The binder covers a patch of β-strands and an adjoining helix on a nucleic acid-binding protein from Aspergillaceae, where aromatic and aliphatic side chains lie among charged ones. The binder is an antibody Fv, numbered sequentially along each chain. Its residues are marked heavy or light, and all others belong to the target.

Target sequence: MASFTSTLRPMLRATSASGLSARTFSSSSSRSVARMIITGRLANDPELQATSSGQEIIKYSVASTQPGRDNKPASFFRIASFQPEGAQRDFLLNLPKGTLVYLEGDASIRQWEDADGKRNSALNIVQRSIEVLKRPFNPDGNNSEQ

Starting design: VH: QVQLQESGPGLVKPSETLSLTCTVSGFSVSNSIWHWVRQAPGKGLEWLGVIVLGVLKEYNTPFTSRLTISVDTSKNQFSLKLSSVTAADTAVYYCARNMMDESPHWGQGTLVTVSS VL: EIVLTQSPDFQSVTPKEKVTITCRASQSISGGLHWYQQKPDQSPKLLIKHANTLESGIPSRFSGSGSGTDFTLTINSLEAEDAATYYCQQLYELPRTFGQGTKLEIK

A model of the two together, with the target as the first chain:
């Protein structure tokens, strides 16, 4: 695998297989990477969850509005973070809803069939980094937005 | 590989404007978060501000009236202007990409001396 | 503004000894703290991210601990090359702030 990506940008469409990378042997094949850069506000407090395998994962959503499109609905991006217990995980879990962030993540499309045989797909974004830009204004912990 | 290089005059007269440019290679200036940090001789690191193009500019409180950070996408550069400088603004100035989860990229730093 | 206060400001140490540097934040920052090493005439180099995660390529003799307001950088067996100034930096909010620095010298 060659390290060839030096530019990061949001990608709506990713070419990924099963979400596993890695060529173990040196038989080189083209590799693709889908990286998204997202700025926006946390739509919910991050939540710690366990997967079916017992692995712990943090889930949150980021609401992003493009400049100059204030009358358009925000785009909501679901983000997963795989952080072991420790201070980095605590930092993420303590980010309140409304926090403005700069986020970089690895994007993939997961596909599956539901019980009716219909094919479904979803954008998965795994956090690589997150930088806090602005915390929500603390209106005294009170009212106006309940 | 991302590389950052500061450039600008090494000597600035008091009351004038300090202007520095950070030239970015290996990465698009439009697609990241960019910081300026300075360090007076023998002193600690002082964060000056950040720009995320089209999203946010924030400046450290003591500098809000004197500091401007901007981006020039055609040259893949971002810049710092600090007006009304005094000897207290003598420092090594660093540009940096990303100060969070991934390894930050720092320029080599450039000394700017404010003197008559 | 979040103030970070490091201790000590300066320490002269013998190779192979354990060194501890502390950083205290003026409010809780929930583990949002980086540690940097800076050698003379060089840019800062990240050692520890988010209080206790070792950066890739950094020797395992470096470690970090703490959360909330009290944080510690430890060098378990000092090497001569570890002579440098060490800074903590908070990630909790803008403006980003740094501790005043701790200079380590080798006896």
């Amino acid at each position: 695998m060659a390290s060839f990506t030096s530019t990061l940008r949001p990608m709506l469409r990713a070419t990924s297989a099963s979400g596993l990378s890695a060529r173990t042997f040196s038989s080189s094949s083209s590799r693709s990477v889908a990286r998204m850069i997202i700025t926006g506000r946390l739509a919910n407090d991050p939540e710690l969850q366990a997967t079916s395998s017992g692995q712990e994962i943090i889930k949150y959503s980021v609401a992003s509005t493009q400049p100059g499109r204030d009358n358009k609905p925000a785009s909501f991006f679901r983000i997963a973070s795989f952080q072991p217990e420790g201070a980095q995980r605590d930092f993420l879990l303590n980010l309140p809803k409304g926090t403005l962030v700069y986020l970089e993540g690895d994007a993939s499309i997961r596909q599956w069939e539901d019980a009716d045989g219909k094919r479904n797909s979803a954008l998965n974004i795994v956090q690589r980094s997150i930088e806090v830009l602005k915390r929500p204004f603390n209106p005294d912990g009170n009212n106006s937005e309940q | 590989q991302v590389q950052l290089q500061e450039s600008g005059p090494g000597l600035v007269k008091p009351s004038e404007t300090l202007s520095l440019t950070c030239t970015v290679s290996g990465f698009s200036v439009s697609n990241s978060i960019w910081h300026w940090v300075r360090q007076a001789p023998g002193k600690g690191l002082e964060w000056l501000g950040v720009i995320v193009l089209g999203v946010l500019k924030e400046y450290n409180t003591p500098f809000t009236s004197r500091l401007t950070i901007s981006v020039d996408t055609s040259k893949n550069q971002f810049s710092l202007k600090l007006s009304s400088v005094t000897a207290a603004d003598t420092a090594v100035y660093y540009c940096a990409r990303n100060m969070m989860d991934e390894s930050p990229h720092w320029g080599q730093g450039t000394l700017v001396t404010v003197s008559s | 503004e979040i103030v970070l206060t490091q201790s000590p400001d300066f320490q002269s140490v013998t190779p192979k000894e354990k060194v501890t540097i502390t950083c205290r934040a003026s409010q809780s920052i929930s583990g949002g703290l980086h540690w940097y090493q800076q050698k003379p005439d060089q840019s800062p180099k990240l050692l520890i991210k988010h209080a206790n995660t070792l950066e890739s390529g950094i020797p395992s003799r470096f470690s970090g601990s703490g959360s909330g307001t009290d944080f510690t950088l430890t060098i378990n067996s000092l090497e001569a090359e570890d002579a440098a100034t060490y800074y903590c930096q908070q990630l909790y909010e803008l403006p980003r702030t740094f501790g005043q620095g701790t200079k380590l010298e080798i006896k």

All structures are modeled, and every binding outcome is a prediction from the modeled interface, not a measurement. Each candidate is made from and compared with the incumbent, the best design so far.

## Candidate 1

The edits are heavy Asn98→Leu in CDR-H3 and light Ser30→Asp in CDR-L1. The asparagine grazes Glu104, Ser129 and Glu131, while the serine rests against Asn94 on the helix.

Predicted binding is stronger, and this becomes the incumbent. Neither new side chain makes much contact, but heavy Met99 now lies against Tyr102, Ser129 and Glu131. That repacking may outweigh losses such as the heavy His35 hydrogen bond to Glu131, though neither edit can be credited alone.

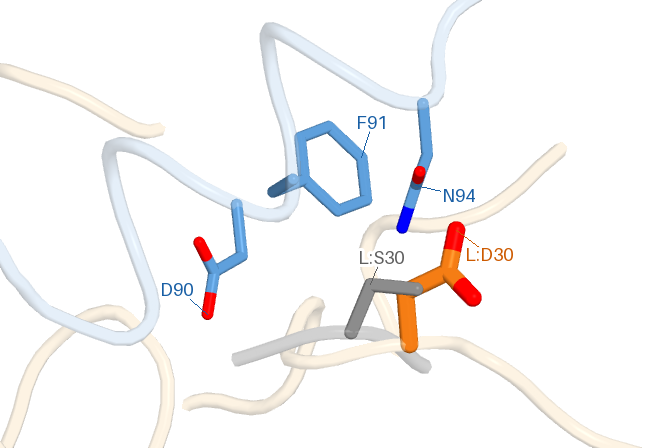
Light Ser30→Asp near Asp90, Phe91 and Asn94, with the old side chain gray, the new one orange and target residues blue. Only one of the repeated predictions is pictured each time, with dashes for its possible hydrogen bonds; the text counts only contacts that most of the models share.

## Candidate 2

Light Asn52→Val in CDR-L2 accompanies light Tyr92→Gln in CDR-L3. The asparagine hardly reaches Ala87; the tyrosine lies against Arg135 and hydrogen-bonds to it through its backbone.

The pair ranks worse. Valine stays peripheral, and glutamine still touches and hydrogen-bonds to Arg135. Losing an aromatic face beside the arginine may be the cost, but the edits are not separated.

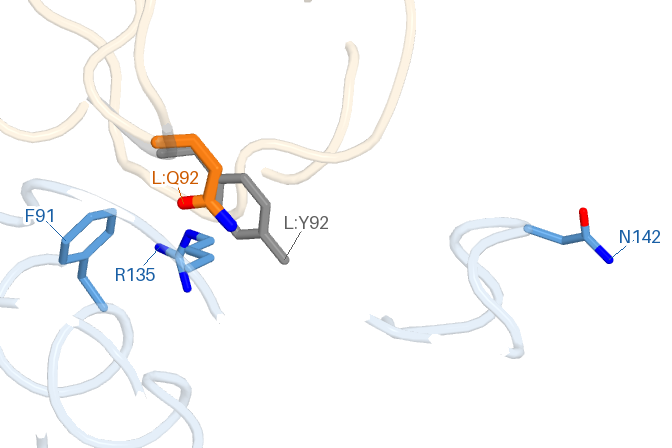
Light Tyr92→Gln with Phe91, Arg135 and Asn142.

## Candidate 3

Light Gly31→Tyr puts a ring at a CDR-L1 position that only brushes Phe91.

Predicted binding is about the same, so the incumbent stays. The tyrosine meets Ala87 and Asp90, and light Asp30 gains a hydrogen bond to Asn94. These extra contacts along the helix bring no evident benefit.

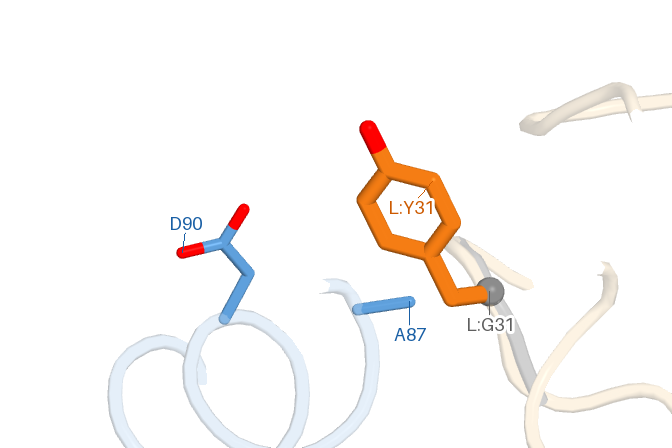
Light Gly31→Tyr beside Ala87 and Asp90, with the old binder overlaid on the new pose.

## Candidate 4

Heavy Asp101→Gln in CDR-H3 comes with light Leu91→Tyr in CDR-L3. The aspartate sits against Ser129 and hydrogen-bonds to Gln88, Gln127 and the Ile130 backbone. The leucine skims Phe91 and Val132.

The candidate ranks about level and is not kept. Glutamine retains the aspartate's contacts except Gln88, and tyrosine settles against Phe91. Light Arg96 loses its bond to the Val132 backbone, so gains and losses may cancel.

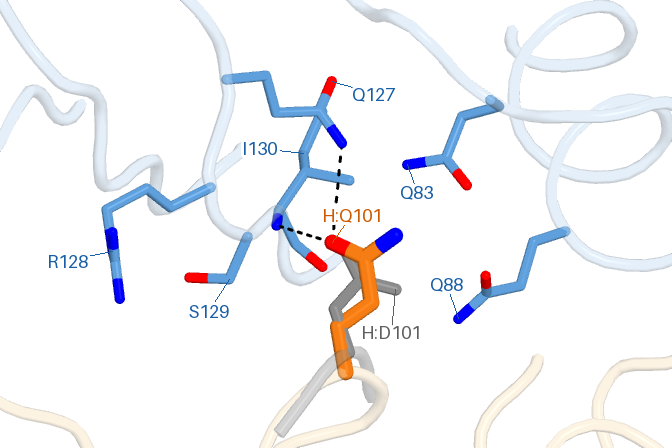
Heavy Asp101→Gln among Gln88, Gln127, Ser129 and Ile130.

## Candidate 5

Heavy Ile33→Pro in CDR-H1 is paired with light Arg96→Thr in CDR-L3. The isoleucine contacts Tyr102 and Glu131. The arginine forms a salt bridge with Glu131 and a hydrogen bond to the Val132 backbone.

This design is predicted to bind more weakly. Proline keeps the isoleucine's partners, but threonine makes no lasting contact. The lost charge pairing is the likeliest cause, although proline could also strain its own loop.

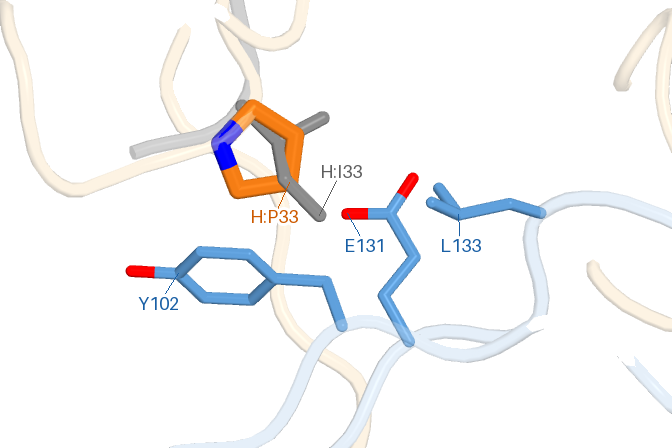
Heavy Ile33→Pro with Tyr102, Glu131 and Leu133.

## Candidate 6

Heavy Met99→Leu changes the CDR-H3 residue lying across Tyr102, Ser129 and Glu131.

Predicted binding is essentially unchanged, and the incumbent stands. Leucine holds only Tyr102, and heavy Glu102 loses a hydrogen bond to Ser129. Nonpolar contact with the ring may be what matters most at this position.

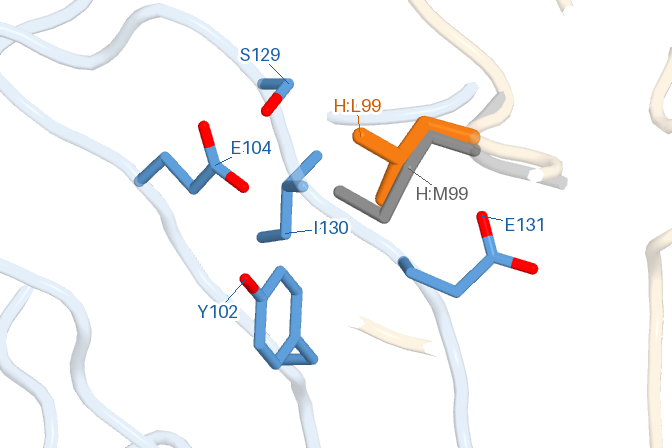
Heavy Met99→Leu near Tyr102, Ser129 and Glu131.

## Candidate 7

Heavy Ser32→Met in CDR-H1 joins heavy Asp101→Gln. The serine just reaches Tyr102, while the aspartate bonds to Gln88, Gln127 and the Ile130 backbone.

The candidate ranks about the same, and neither edit is carried forward. Methionine reaches Thr39 and Tyr102. Glutamine gives up Gln88 and Gln127 but bonds to Glu131 through its own backbone. Added packing may offset the lost polar contacts.

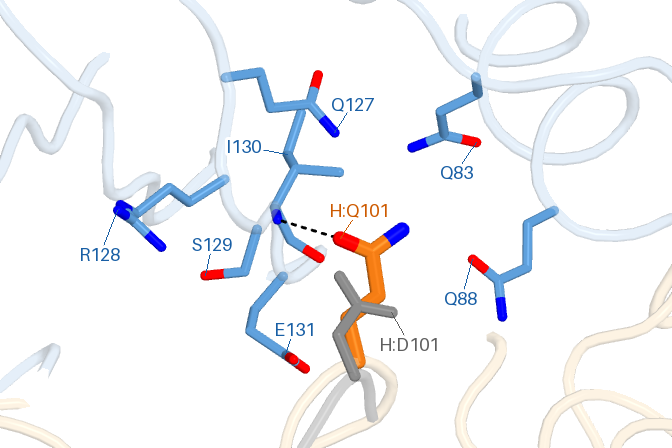
Heavy Asp101→Gln near Gln88, Gln127, Ile130 and Glu131, with the old binder overlaid on the new pose.

## Candidate 8

Heavy Ile33→Tyr and heavy Val52→Tyr introduce rings in CDR-H1 and CDR-H2. The isoleucine touches Tyr102 and Glu131, and the valine touches Leu133.

The pair underperforms in silico. Both tyrosines contact Tyr102 and Leu133, and heavy Tyr52 hydrogen-bonds to Thr39. However, heavy Met99 loses Ser129 and heavy Asp101 loses its Gln127 bond, suggesting that the bulk disturbs how CDR-H3 sits.

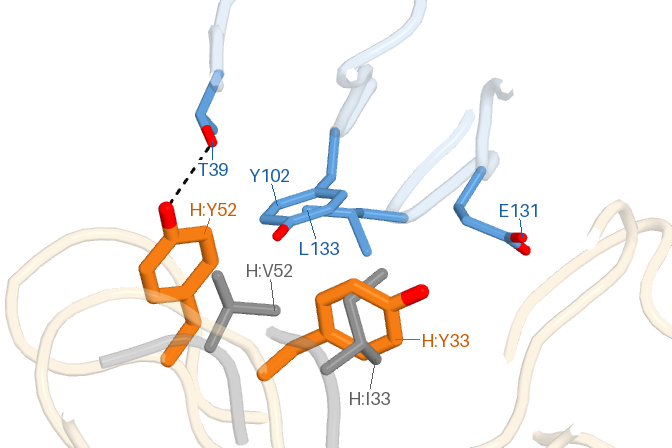
Heavy Ile33→Tyr and heavy Val52→Tyr with Thr39, Tyr102, Glu131 and Leu133.

## Candidate 9

Heavy Ile33→His and heavy Val52→Thr put polar groups where the same aliphatic pair covers Tyr102, Glu131 and Leu133.

Predicted binding is weaker. Histidine keeps only Glu131, threonine trades Leu133 for Tyr102, and nearby contacts rearrange. The patch around Tyr102 and Leu133 probably prefers nonpolar partners, though either edit could be responsible.

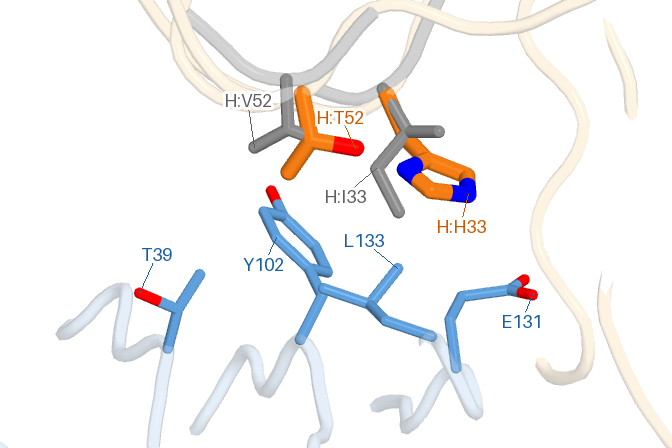
Heavy Ile33→His and heavy Val52→Thr near Tyr102, Glu131 and Leu133, with the old binder overlaid on the new pose.

## Candidate 10

Heavy Met100→Tyr alters a CDR-H3 residue nestled against Phe91, Glu131 and Val132, whose backbone hydrogen-bonds to Glu131.

It ranks about even with the incumbent and is set aside. Tyrosine preserves the Phe91 contact and the backbone bond, while some CDR-H3 contacts with the strand disappear. The site appears to tolerate a ring without rewarding it.

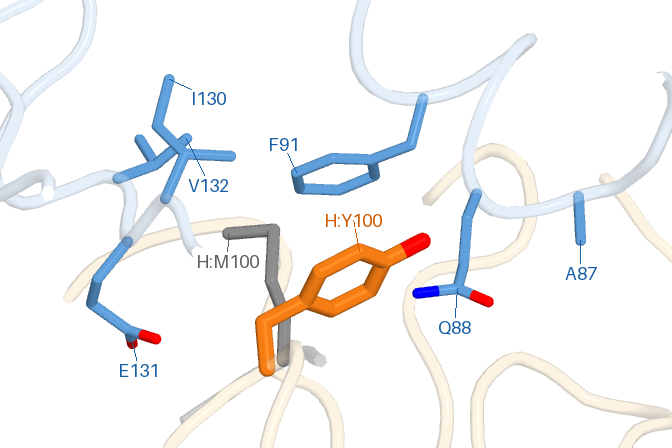
Heavy Met100→Tyr with Phe91, Glu131 and Val132.

## Candidate 11

Heavy Val52→Ile is combined with heavy Met99→Leu. The valine rests on Leu133, and the methionine on Tyr102, Ser129 and Glu131.

The candidate is predicted to bind more tightly and becomes the incumbent. Isoleucine spans Tyr102 and Leu133, while leucine keeps Tyr102. Heavy Leu53 replaces heavy Asn31 against Ile37 and Tyr102, and light Leu94 gains a backbone-to-backbone hydrogen bond with Leu133. Since heavy Met99→Leu alone is neutral, the gain likely depends on isoleucine's extra carbon filling out the nonpolar patch, perhaps in concert with the leucine.

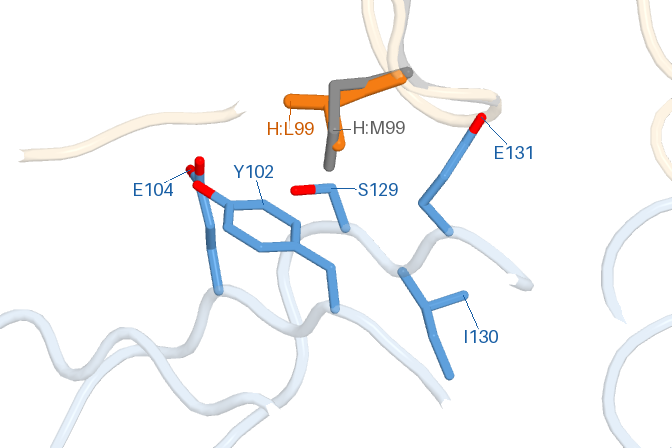
Heavy Met99→Leu beside Tyr102, Glu104, Ser129 and Glu131.

## Candidate 12

Light Tyr92→Phe removes the hydroxyl from the ring lying against Arg135.

Predicted binding hardly moves, so tyrosine stays. Phenylalanine keeps both the packing and the backbone hydrogen bond, which suggests that the hydroxyl contributes little.

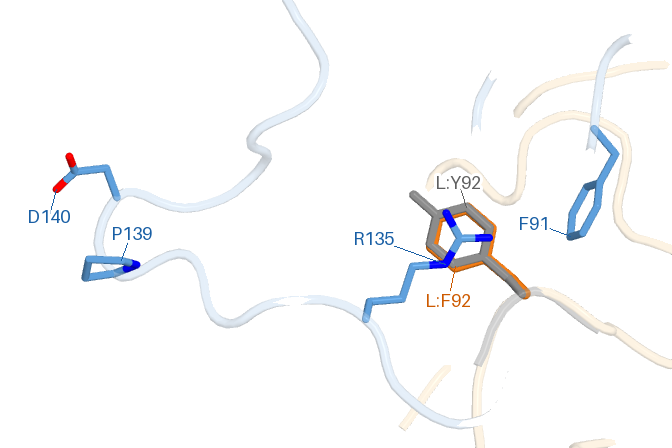
Light Tyr92→Phe with Phe91, Arg135, Pro139 and Asp140.

## Candidate 13

Heavy Met100→Lys places a charge where methionine now touches Phe91, Ile130, Glu131 and Val132.

The candidate ranks worse. Lysine keeps Phe91, Ile130 and the backbone bond to Glu131, but forms no salt bridge. Since tyrosine is tolerated here, the likely penalty is an unpaired charge in largely nonpolar surroundings.

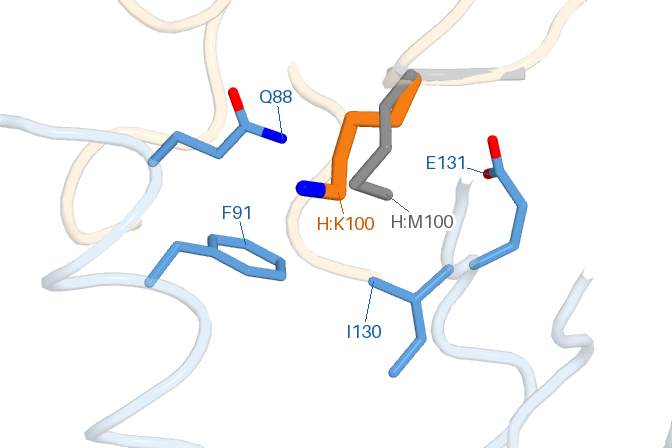
Heavy Met100→Lys near Gln88, Phe91, Ile130 and Glu131, with the old binder overlaid on the new pose.

## Candidate 14

Light Leu91→Ser shrinks a side chain that makes only glancing contact with Phe91 and Val132.

It outperforms the incumbent in silico and replaces it. Serine also has little contact with the target. Heavy Leu99 gains Glu131 while heavy Met100 loses Val132, but these shifts do not clearly explain the result.

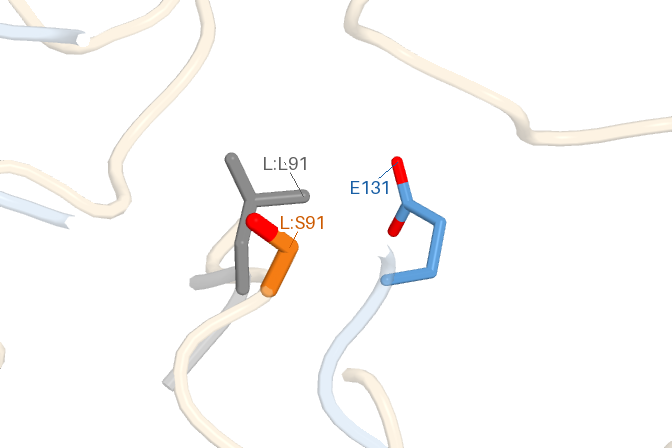
Light Leu91→Ser beside Glu131.

## Candidate 15

Heavy Ser32→Ile comes with light Leu94→Ala in CDR-L3. The serine grazes Tyr102 and Glu104. The leucine lies against Leu133, and their backbones share a hydrogen bond.

Predicted binding is far weaker. Alanine loses that bond and scarcely reaches Leu133. Isoleucine meets Ile37, while heavy Leu53 loses Ile37 and Tyr102. Both a lost anchor on Leu133 and a displaced CDR-H2 are plausible causes.

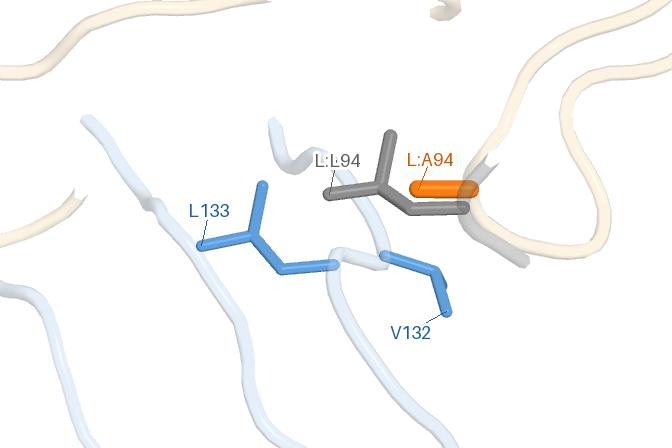
Light Leu94→Ala with Val132 and Leu133.

## The resulting design

Candidate 14 is the overall best and ranks far better than the start, with a confidently predicted interface. It carries heavy Val52→Ile, heavy Asn98→Leu, heavy Met99→Leu, light Ser30→Asp and light Leu91→Ser.

Final sequence: VH: QVQLQESGPGLVKPSETLSLTCTVSGFSVSNSIWHWVRQAPGKGLEWLGVIILGVLKEYNTPFTSRLTISVDTSKNQFSLKLSSVTAADTAVYYCARLLMDESPHWGQGTLVTVSS VL: EIVLTQSPDFQSVTPKEKVTITCRASQSIDGGLHWYQQKPDQSPKLLIKHANTLESGIPSRFSGSGSGTDFTLTINSLEAEDAATYYCQQSYELPRTFGQGTKLEIK

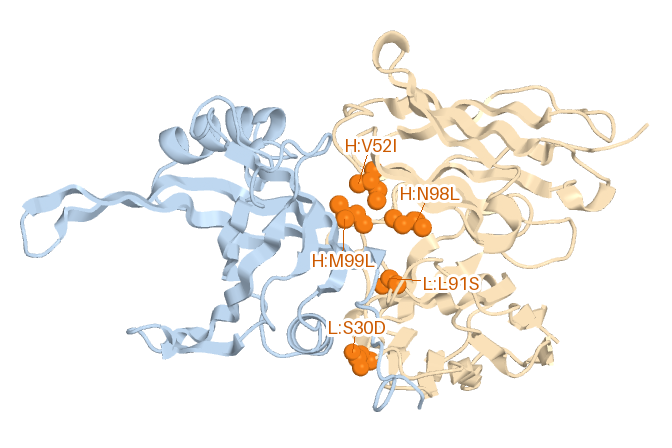
The final complex, with the target pale blue, the binder pale orange and side chains that differ from the start as orange spheres.

The predictions favor medium-sized aliphatic side chains around Tyr102 and Leu133: heavy Ile33, heavy Ile52, heavy Leu53, light Leu94, and leucine or methionine at heavy position 99. They also favor serine over leucine at light position 91, an uncharged residue at heavy position 100, and probably an aromatic ring at light position 92 against Arg135.

Modeled salt bridges surround this core, joining light Arg96 to Glu131, heavy Glu58 to Lys134, heavy Arg97 to Glu104 and heavy Glu102 to Arg128, though only the first is probed by an edit. Heavy Asp101 adds hydrogen bonds to Gln88 and the Ile130 backbone.

Extra contact alone does not ensure stronger predicted binding. The predictions argue against lysine at heavy position 100. Less certainly, because the edits come in pairs, they argue against bulky or polar residues at heavy positions 33 and 52, and against shortening light Leu94 or light Arg96.